Substitutions in a minibinder against a bacterial hemerythrin-like protein

The target, a hemerythrin-like domain-containing protein: MLRDPSLIPLSHQHHNGLALCVLTQRALQGAASVETIAQQARRIVDRYEIELTNHFALEEELLFPAAAAAGLEGLVAELTADHRRLEESVEALRSQPSREGIESFTALLRGHIRREESELFEEVQRRLPREVLDGLGRTFEQRAVKVCL

The starting binder, 93 residues long: SKFRKLFEQLKEIVENGKITKENFKKIIKILKELNKNYWELEGYVGFEEFAELLAEIADKIDSEEDRKEFYEILKNFPDKSFAKNIMKFAEKQ

Backbone model:
Amino acid sequence: MLRDPSLIPLSHQHHNGLALCVLTQRALQGAASVETIAQQARRIVDRYEIELTNHFALEEELLFPAAAAAGLEGLVAELTADHRRLEESVEALRSQPSREGIESFTALLRGHIRREESELFEEVQRRLPREVLDGLGRTFEQRAVKVCL
Amino acid sequence: SKFRKLFEQLKEIVENGKITKENFKKIIKILKELNKNYWELEGYVGFEEFAELLAEIADKIDSEEDRKEFYEILKNFPDKSFAKNIMKFAEKQ
């Protein structure tokens, strides 16, 4: 279904996250120097600090509680666990950049975004009352980092 | 979807040869139309392919004037940070 306007700010952040994955993978095609790997790991860490922390906070403080109240507790628990795994992956890259670590992070992030878009956002749009969605949307529009990546 | 149709048109132009002044004008026209439909994108699968195609376009542009025009269009997808990342990755390839 079409993305409800209330979720567009978060979906926009998802698109920026997917772009990060694509551009990082492109930078590592073929033989990548130690310097390139360190640069890409640093880029991931910097983008996490700016964009993903904001995204996770909005979801965990606002969207996930609303989804859980609408009967999506199991899905919310799994997606919250993904956030912890992504955070751990970023910390590993901060301390020890590696091609494998970067590839693991991007695979995890892509899979996580895919589930949020195709499972969580679809169910939220179907289950949450219009007034609740509108309220969430106003907060997301105000608080979501608009210069993501 | 509307985004996928426009994306396939763009992909055909980019993959079938070098970017000429004529092809570049077509590319810019398509990108302006994609920007109008951005919010209705079905998202991540199409967007990943879109980002890769944008990076390829950036690699193939030889003229500094054309790079500036391309960058100005990209600033609307979704913002300036995205555009800078696309252009930077192309330069470091």
């Amino acid at each position: 279904m079409l993305r409800d306007p209330s979720l567009i700010p978060l979906s926009h952040q998802h698109h920026n996250g997917l772009a990060l994955c694509v551009l990082t993978q492109r930078a590592l095609q073929g033989a990548a120097s130690v310097e390139t790997i360190a640069q890409q790991a640093r880029r991931i860490v910097d983008r996490y600090e700016i964009e993903l922390t904001n995204h996770f906070a909005l979801e965990e403080e606002l969207l996930f509680p609303a989804a859980a109240a609408a009967g999506l507790e199991g899905l919310v628990a799994e997606l919250t666990a993904d956030h912890r795994r992504l955070e751990e992956s970023v910390e590993a890259l901060r301390s020890q950049p590696s091609r494998e670590g970067i590839e693991s992070f991007t695979a995890l992030l892509r899979g996580h975004i895919r589930r949020e878009e195709s499972e969580l956002f679809e169910e939220v749009q179907r289950r949450l009352p219009r007034e609740v969605l509108d309220g969430l949307g106003r907060t997301f529009e105000q608080r979501a980092v608009k210069v993501c990546l | 979807s509307k985004f996928r149709k426009l994306f396939e048109q763009l992909k055909e132009i980019v993959e079938n040869g070098k970017i000429t002044k004529e092809n570049f004008k077509k590319i810019i026209k398509i990108l302006k139309e994609l920007n109008k439909n951005y919010w209705e994108l079905e998202g991540y699968v199409g967007f990943e392919e879109f980002a890769e195609l944008l990076a390829e376009i950036a690699d193939k542009i030889d003229s500094e004037e054309d790079r500036k025009e391309f960058y100005e269009i990209l600033k609307n997808f979704p913002d300036k940070s995205f555009a800078k990342n696309i252009m930077k990755f192309a330069e470091k390839q």

The site is mostly helical. On the target, H12 and H15 lead into a nonpolar stretch formed by L18, A19, V22 and L23, bordered by R26, R43, R47, R110 and R114. The target's C-terminal tail lies alongside. The binder initially meets this surface with helices 2, 3 and 5 and nearby loops.

All structures and binding effects here are computed, not measured, and may be mistaken. Each design is built on and compared with the best so far, called the working design. Substitutions always refer to the binder.

Design 1. Does Y44Q + F89Y increase predicted binding, decrease it or leave it unchanged?

Result: Predicted binding increases. In helix 5, F89 lies against the target's L23, A27 and R43. Tyrosine keeps a ring on L23 and adds a hydroxyl, and it both touches and hydrogen-bonds to the target's R26. At loop position 44, glutamine gives up tyrosine's contacts with the target's L18, R114 and E117 and finds no lasting replacement. The new hydrogen bond may help, but the two effects cannot be separated. Both substitutions are carried forward.

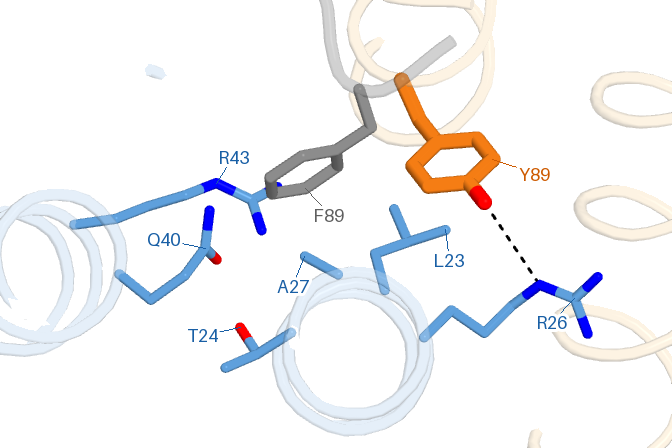
F89Y near the target's L23, R26 and R43, with the old side chain in gray, the new one in orange and target residues in blue. Throughout, dashed lines are the polar contacts of just the one model drawn; the discussion ignores those that don't recur across predictions.

Design 2. Is W39N + D79N predicted to bind more strongly or more weakly than the working design?

Result: More strongly, in the model. Loop residue D79 touches and hydrogen-bonds to the target's H15. Asparagine, which can donate hydrogen bonds as well as accept them, instead bonds to the target's N16 and H12 backbone. In helix 2, the bulky W39 leaves the target's H12 and H15, and N39 only grazes its L2. The binder's E42 shifts its hydrogen bond from H15 to H12. This polar arrangement may fit better, and both substitutions stay.

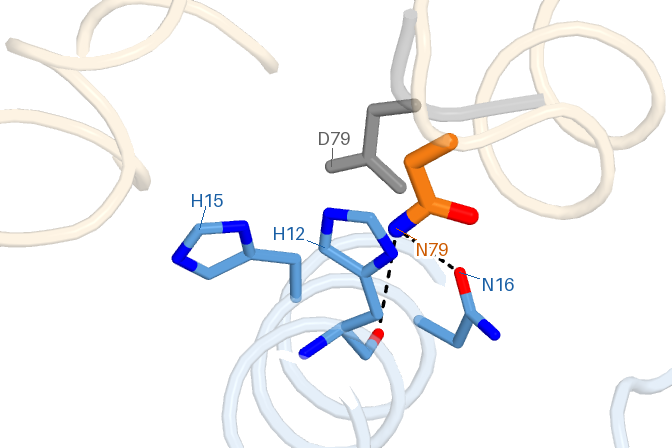
D79N beside the target's H12, H15 and N16.

Design 3. Is it true that E52L would leave binding unaffected?

Result: No, binding is predicted to drop. E52, in helix 3, rests on the target's V22 and forms a salt bridge with its R26. Leucine touches both but cannot pair with the arginine's charge, which probably explains the loss. E52 stays.

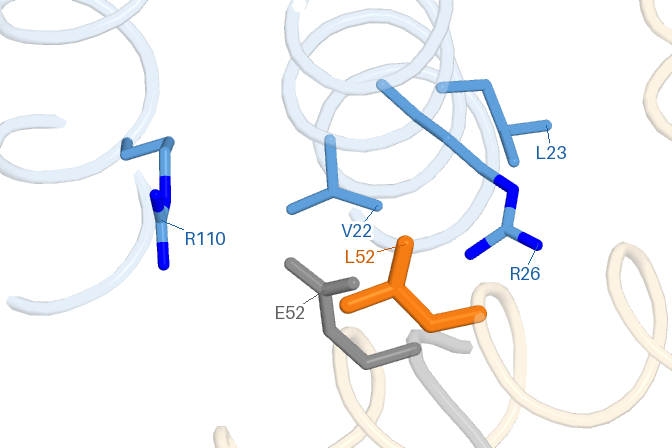
E52L near the target's V22, L23 and R26.

Design 4. If we swap in V45T + Y89F, does the binder hold the target any differently?

Result: Yes, its predicted hold weakens. V45, in helix 3, has no consistent target contact at this stage, and threonine merely brushes the target's R114, E117 and S118. F89 still lies on the target's L23 and R26 but lacks the hydroxyl that bonds to R26. That is a plausible cost, although V45T may contribute. Neither is kept.

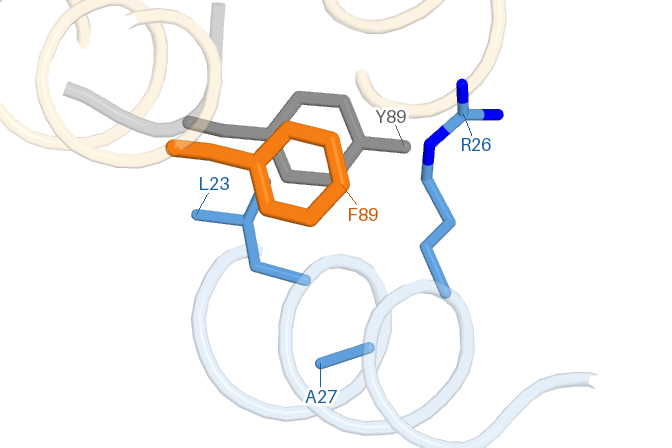
Y89F beside the target's L23, R26 and A27.

Design 5. How would you classify the effect of F82Q on binding: increased, decreased or unchanged?

Result: Greatly decreased, by prediction. F82, in helix 5, covers the target's A19 and makes a backbone hydrogen bond with its N16. The glutamine variant yields no reliable bound arrangement, so its contacts are unknown. A flexible polar side chain is probably a poor substitute for a ring over this small nonpolar residue. F82 stays.

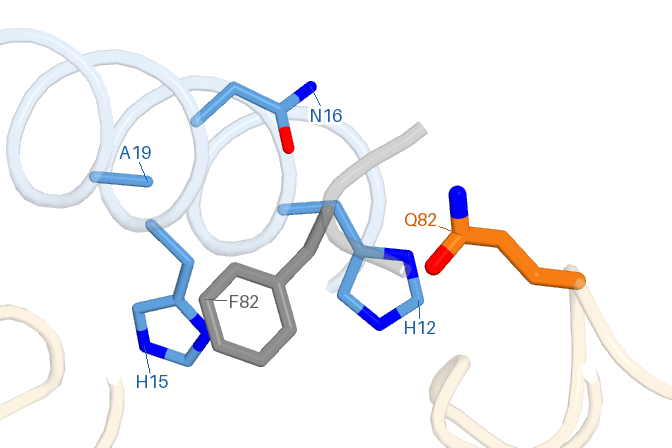
F82Q near the target's H15, N16 and A19, with the variant laid onto the earlier design's pose.

Design 6. Should E40D + F47K be a stronger or weaker binder than the working design?

Result: It is predicted to be much weaker. E40, in helix 2, only skims the target's L2, while F47, in helix 3, sits against its H15 and L18. The variant cannot be placed on the target with confidence. Putting a charge against L18 seems the likelier problem, but E40D is not cleared. Both are dropped.

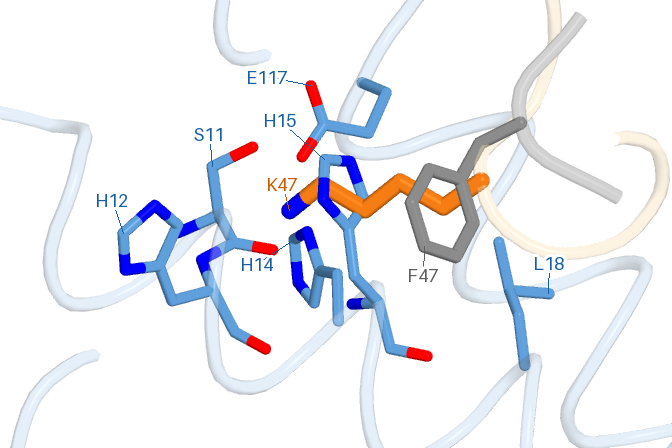
F47K near the target's H15, L18 and E117, with the variant superimposed on the earlier design's pose.

Design 7. Would F47I leave binding as it is?

Result: Yes, predicted binding is essentially unaffected. Isoleucine meets the target's H15 and L18 just as phenylalanine does, suggesting that a nonpolar side chain serves here without an aromatic ring. The working design keeps F47.

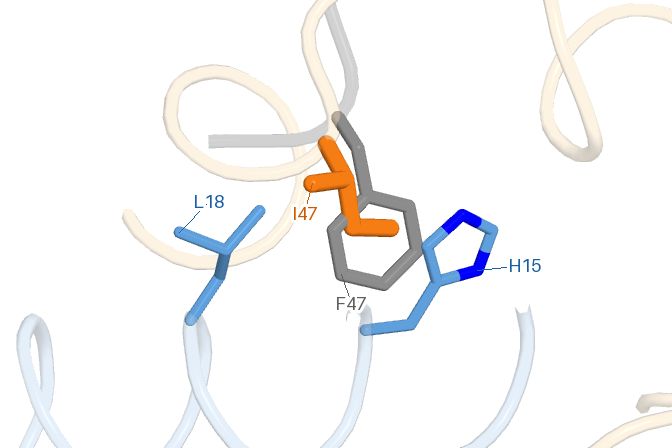
F47I beside the target's H15 and L18.

Design 8. With F47V swapped in, does the binder's hold change?

Result: Yes, it is predicted to hold on better. Valine also touches the target's H15 and L18, and the gains appear nearby. The binder's G43 and Q44 make backbone hydrogen bonds with the target's S11 and H15, respectively, and its V45 reaches the target's R114. Being smaller than phenylalanine or isoleucine, valine may let the preceding loop settle against the target. F47V joins the working design.

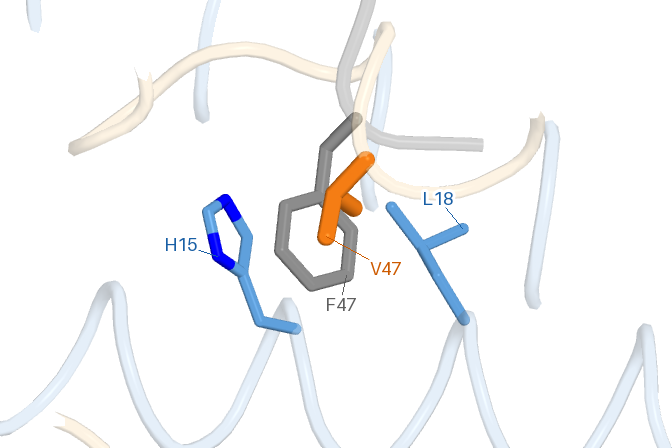
F47V beside the target's H15 and L18.

Design 9. Is binding increased, decreased or unchanged by V45A + Y89F?

Result: Predicted binding is sharply decreased. V45 now nestles against the target's L18, R114 and E117, contacts that the shorter alanine does not sustain. F89 again forfeits the hydrogen bond to the target's R26. The binder's E42 also loses the target's I8 and H12, and G43 loses its bond to S11. The damage cannot be assigned to either substitution alone, and neither is kept.

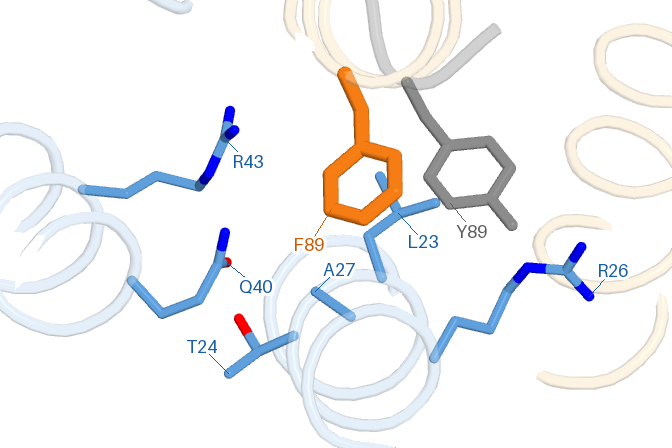
Y89F near the target's L23, R26 and A27.

Design 10. Is Q44E expected to bind more strongly or more weakly than the working design?

Result: More weakly, according to the prediction. Q44's backbone hydrogen bond with the target's H15 gives way to E44 contacts with its L18 and R114. The binder's Y38 picks up H15, but the G43 bond to the target's S11 and the E42 contact with its I8 disappear. The added charge may draw the loop out of position. Q44 stays.

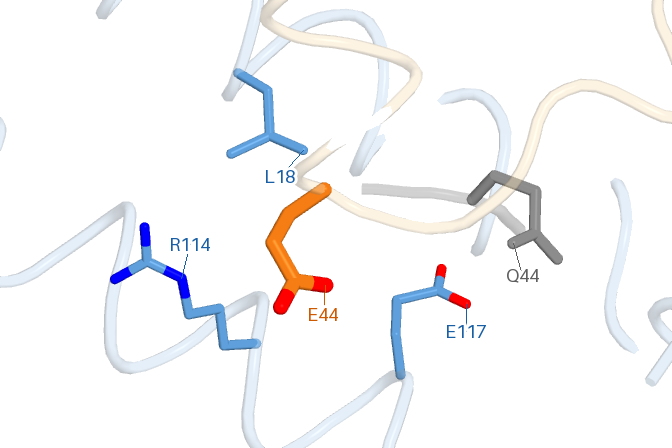
Q44E near the target's L18, R114 and E117, with the old binder laid onto the new pose.

Design 11. Is it true that R4E would make no difference to binding?

Result: Yes, predicted binding is about the same. Position 4 lies in helix 1, and neither arginine nor glutamate has a lasting target contact there, which is probably why the charge reversal is tolerated. R4 is retained.

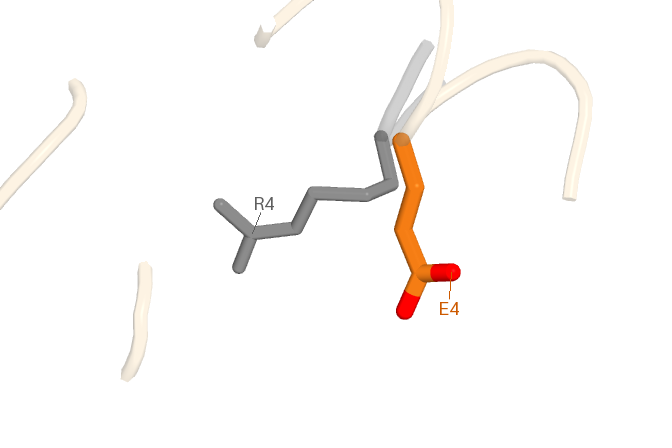
R4E, with no target residue close enough to be drawn.

Design 12. If we swap in S81T + F82S, does the binder hold on any differently?

Result: Yes, it is predicted to lose much of its hold. In helix 5, S81 hydrogen-bonds to the backbone of the target's V147, and F82 lies on its H15 and A19. No trustworthy complex emerges for the variant. As with F82Q, a polar residue replaces the ring, which could account for the drop, although threonine's extra methyl at 81 may also matter. Both are discarded.

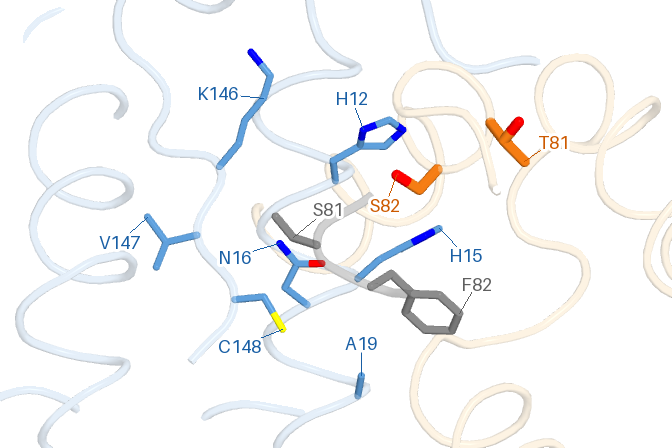
S81T + F82S near the target's H15, A19 and V147, with the variant laid onto the earlier design's pose.

Design 13. Would you class binding after Q44E + A51V as increased, decreased or unchanged?

Result: Decreased, in the prediction. In helix 3, A51 touches the target's V22, and the larger valine also reaches its A19 and L23. E44 forms a salt bridge with the target's R114, yet the loop's hydrogen bonds with S11, H12 and H15 are lost. Q44E also fares worse alone, so valine's own effect is unclear, but the added contacts do not make up the loss. Neither is kept.

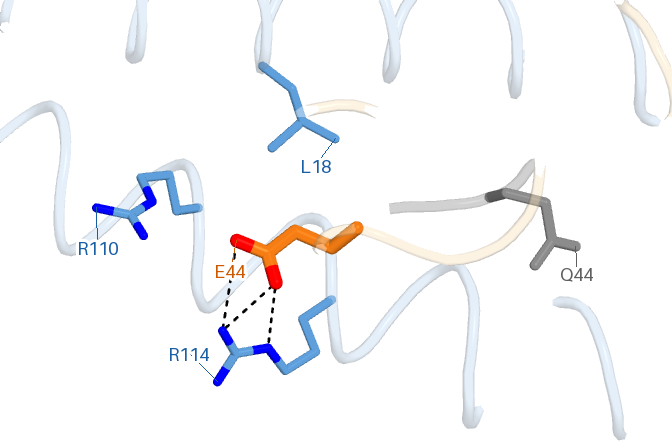
Q44E near the target's L18, R110 and R114, with the old binder superimposed on the new pose.

Design 14. Is I86T a stronger or weaker binder than the working design in the model?

Result: Far weaker, as modelled. I86, in helix 5, presses against the target's L23, whereas the smaller, more polar threonine hardly reaches it. The binder's E42 and G43 also lose their bonds to the target's H12 and S11. Poorer nonpolar packing at L23 may unsettle the wider interface. I86 stays.

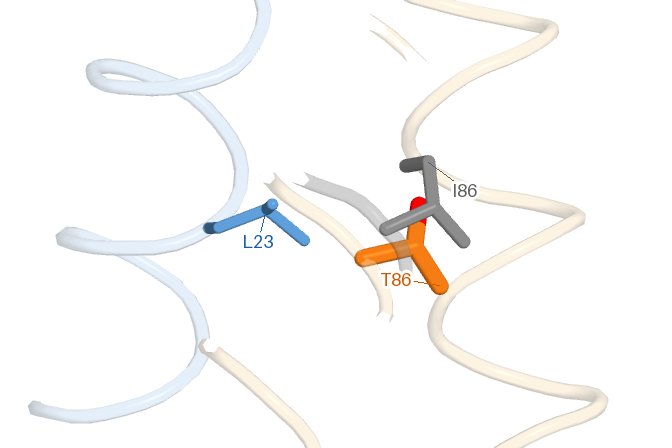
I86T beside the target's L23.

Design 15. Would binding be unaffected by L41F + E42Q?

Result: No, it is expected to fall. At position 41 in helix 2, leucine and phenylalanine both just graze the target's H15. Loop residue E42 touches the target's I8 and hydrogen-bonds to its H12, but Q42 keeps no regular contact, and the backbone bonds at G43 and Q44 vanish too. The carboxylate may help anchor the loop, though the bulkier F41 could also disturb it. Both are dropped.

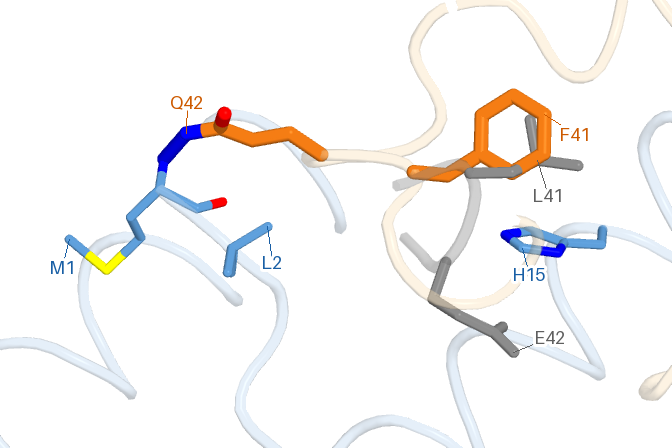
L41F + E42Q near the target's M1, L2 and H15, with the old binder laid onto the new pose.

Design 16. Does swapping in Q44N + N79T alter the binder's hold?

Result: Yes, the predicted hold is much poorer. The shorter N44 has no stable target contact where Q44 bonds through backbone with the target's H15. T79 still touches the target's H12 but loses asparagine's bonds to N16 and the H12 backbone. Both binder loops give up hydrogen bonds, so either change could be responsible. Neither is kept.

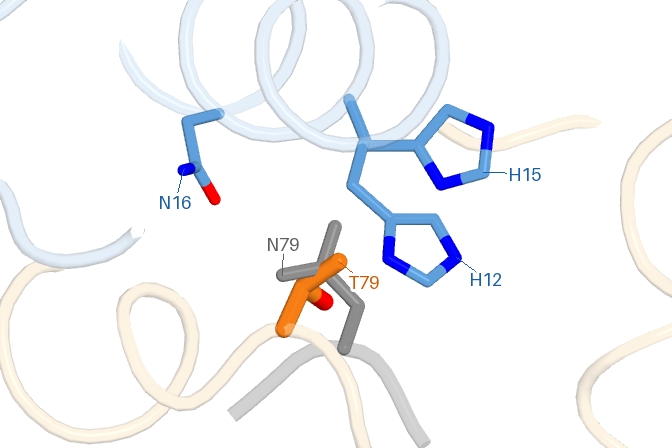
N79T beside the target's H12, H15 and N16.

Design 17. Does K88M + Y89F increase binding, decrease it or leave it unchanged?

Result: Predicted binding decreases. In helix 5, K88 touches the target's terminal L149 and hydrogen-bonds to its backbone. Methionine preserves the contact but has no amino group for the bond. F89 lies on the target's L23 and R43 without bonding to R26. Either missing bond could matter, and both substitutions are set aside.

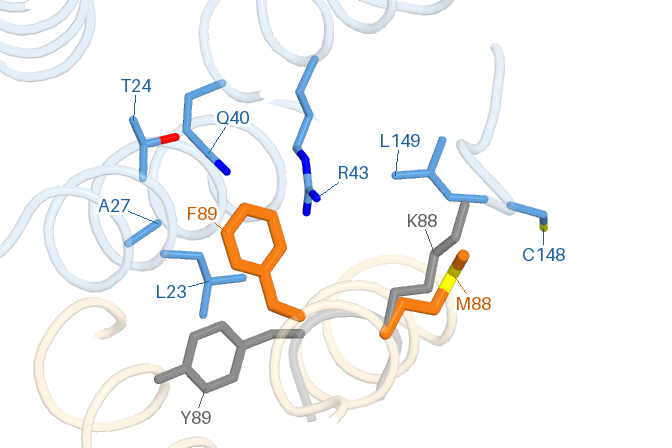
K88M + Y89F near the target's L23, R43 and L149.

The best design overall is design 8, which carries W39N + Y44Q + F47V + D79N + F89Y. Its interface is modelled with confidence, and it is predicted to bind far better than the starting binder.

Its sequence: SKFRKLFEQLKEIVENGKITKENFKKIIKILKELNKNYNELEGQVGVEEFAELLAEIADKIDSEEDRKEFYEILKNFPNKSFAKNIMKYAEKQ

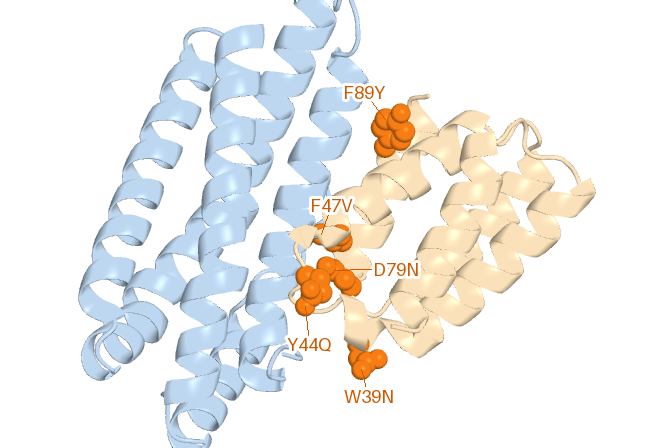
The final complex, with the target in pale blue, the binder in pale orange and side chains that differ from the start as orange spheres.

For this target, the predictions favor a nonpolar center with polar contacts around it. The binder's F82 covers the target's A19 and its I86 meets L23, and polar replacements at either position fare very poorly. Against the target's H15 and L18, position 47 does best with the small, nonpolar valine. V45 adds packing on L18, though it is never varied alone.

At the edges, the predictions favor the binder's E52 paired with the target's R26, and Q44 over glutamate in the loop where E42 and G43 bond to the target's H12 and S11. They also lean toward the binder's N79 for the target's H12 and N16, K88 for its tail and Y89 for R26, although that evidence comes from paired substitutions. The changes to avoid, on these predictions, are those that put polar groups in the nonpolar center, remove the bonds to R26, or gain new contacts at the expense of the binder's 42–44 loop.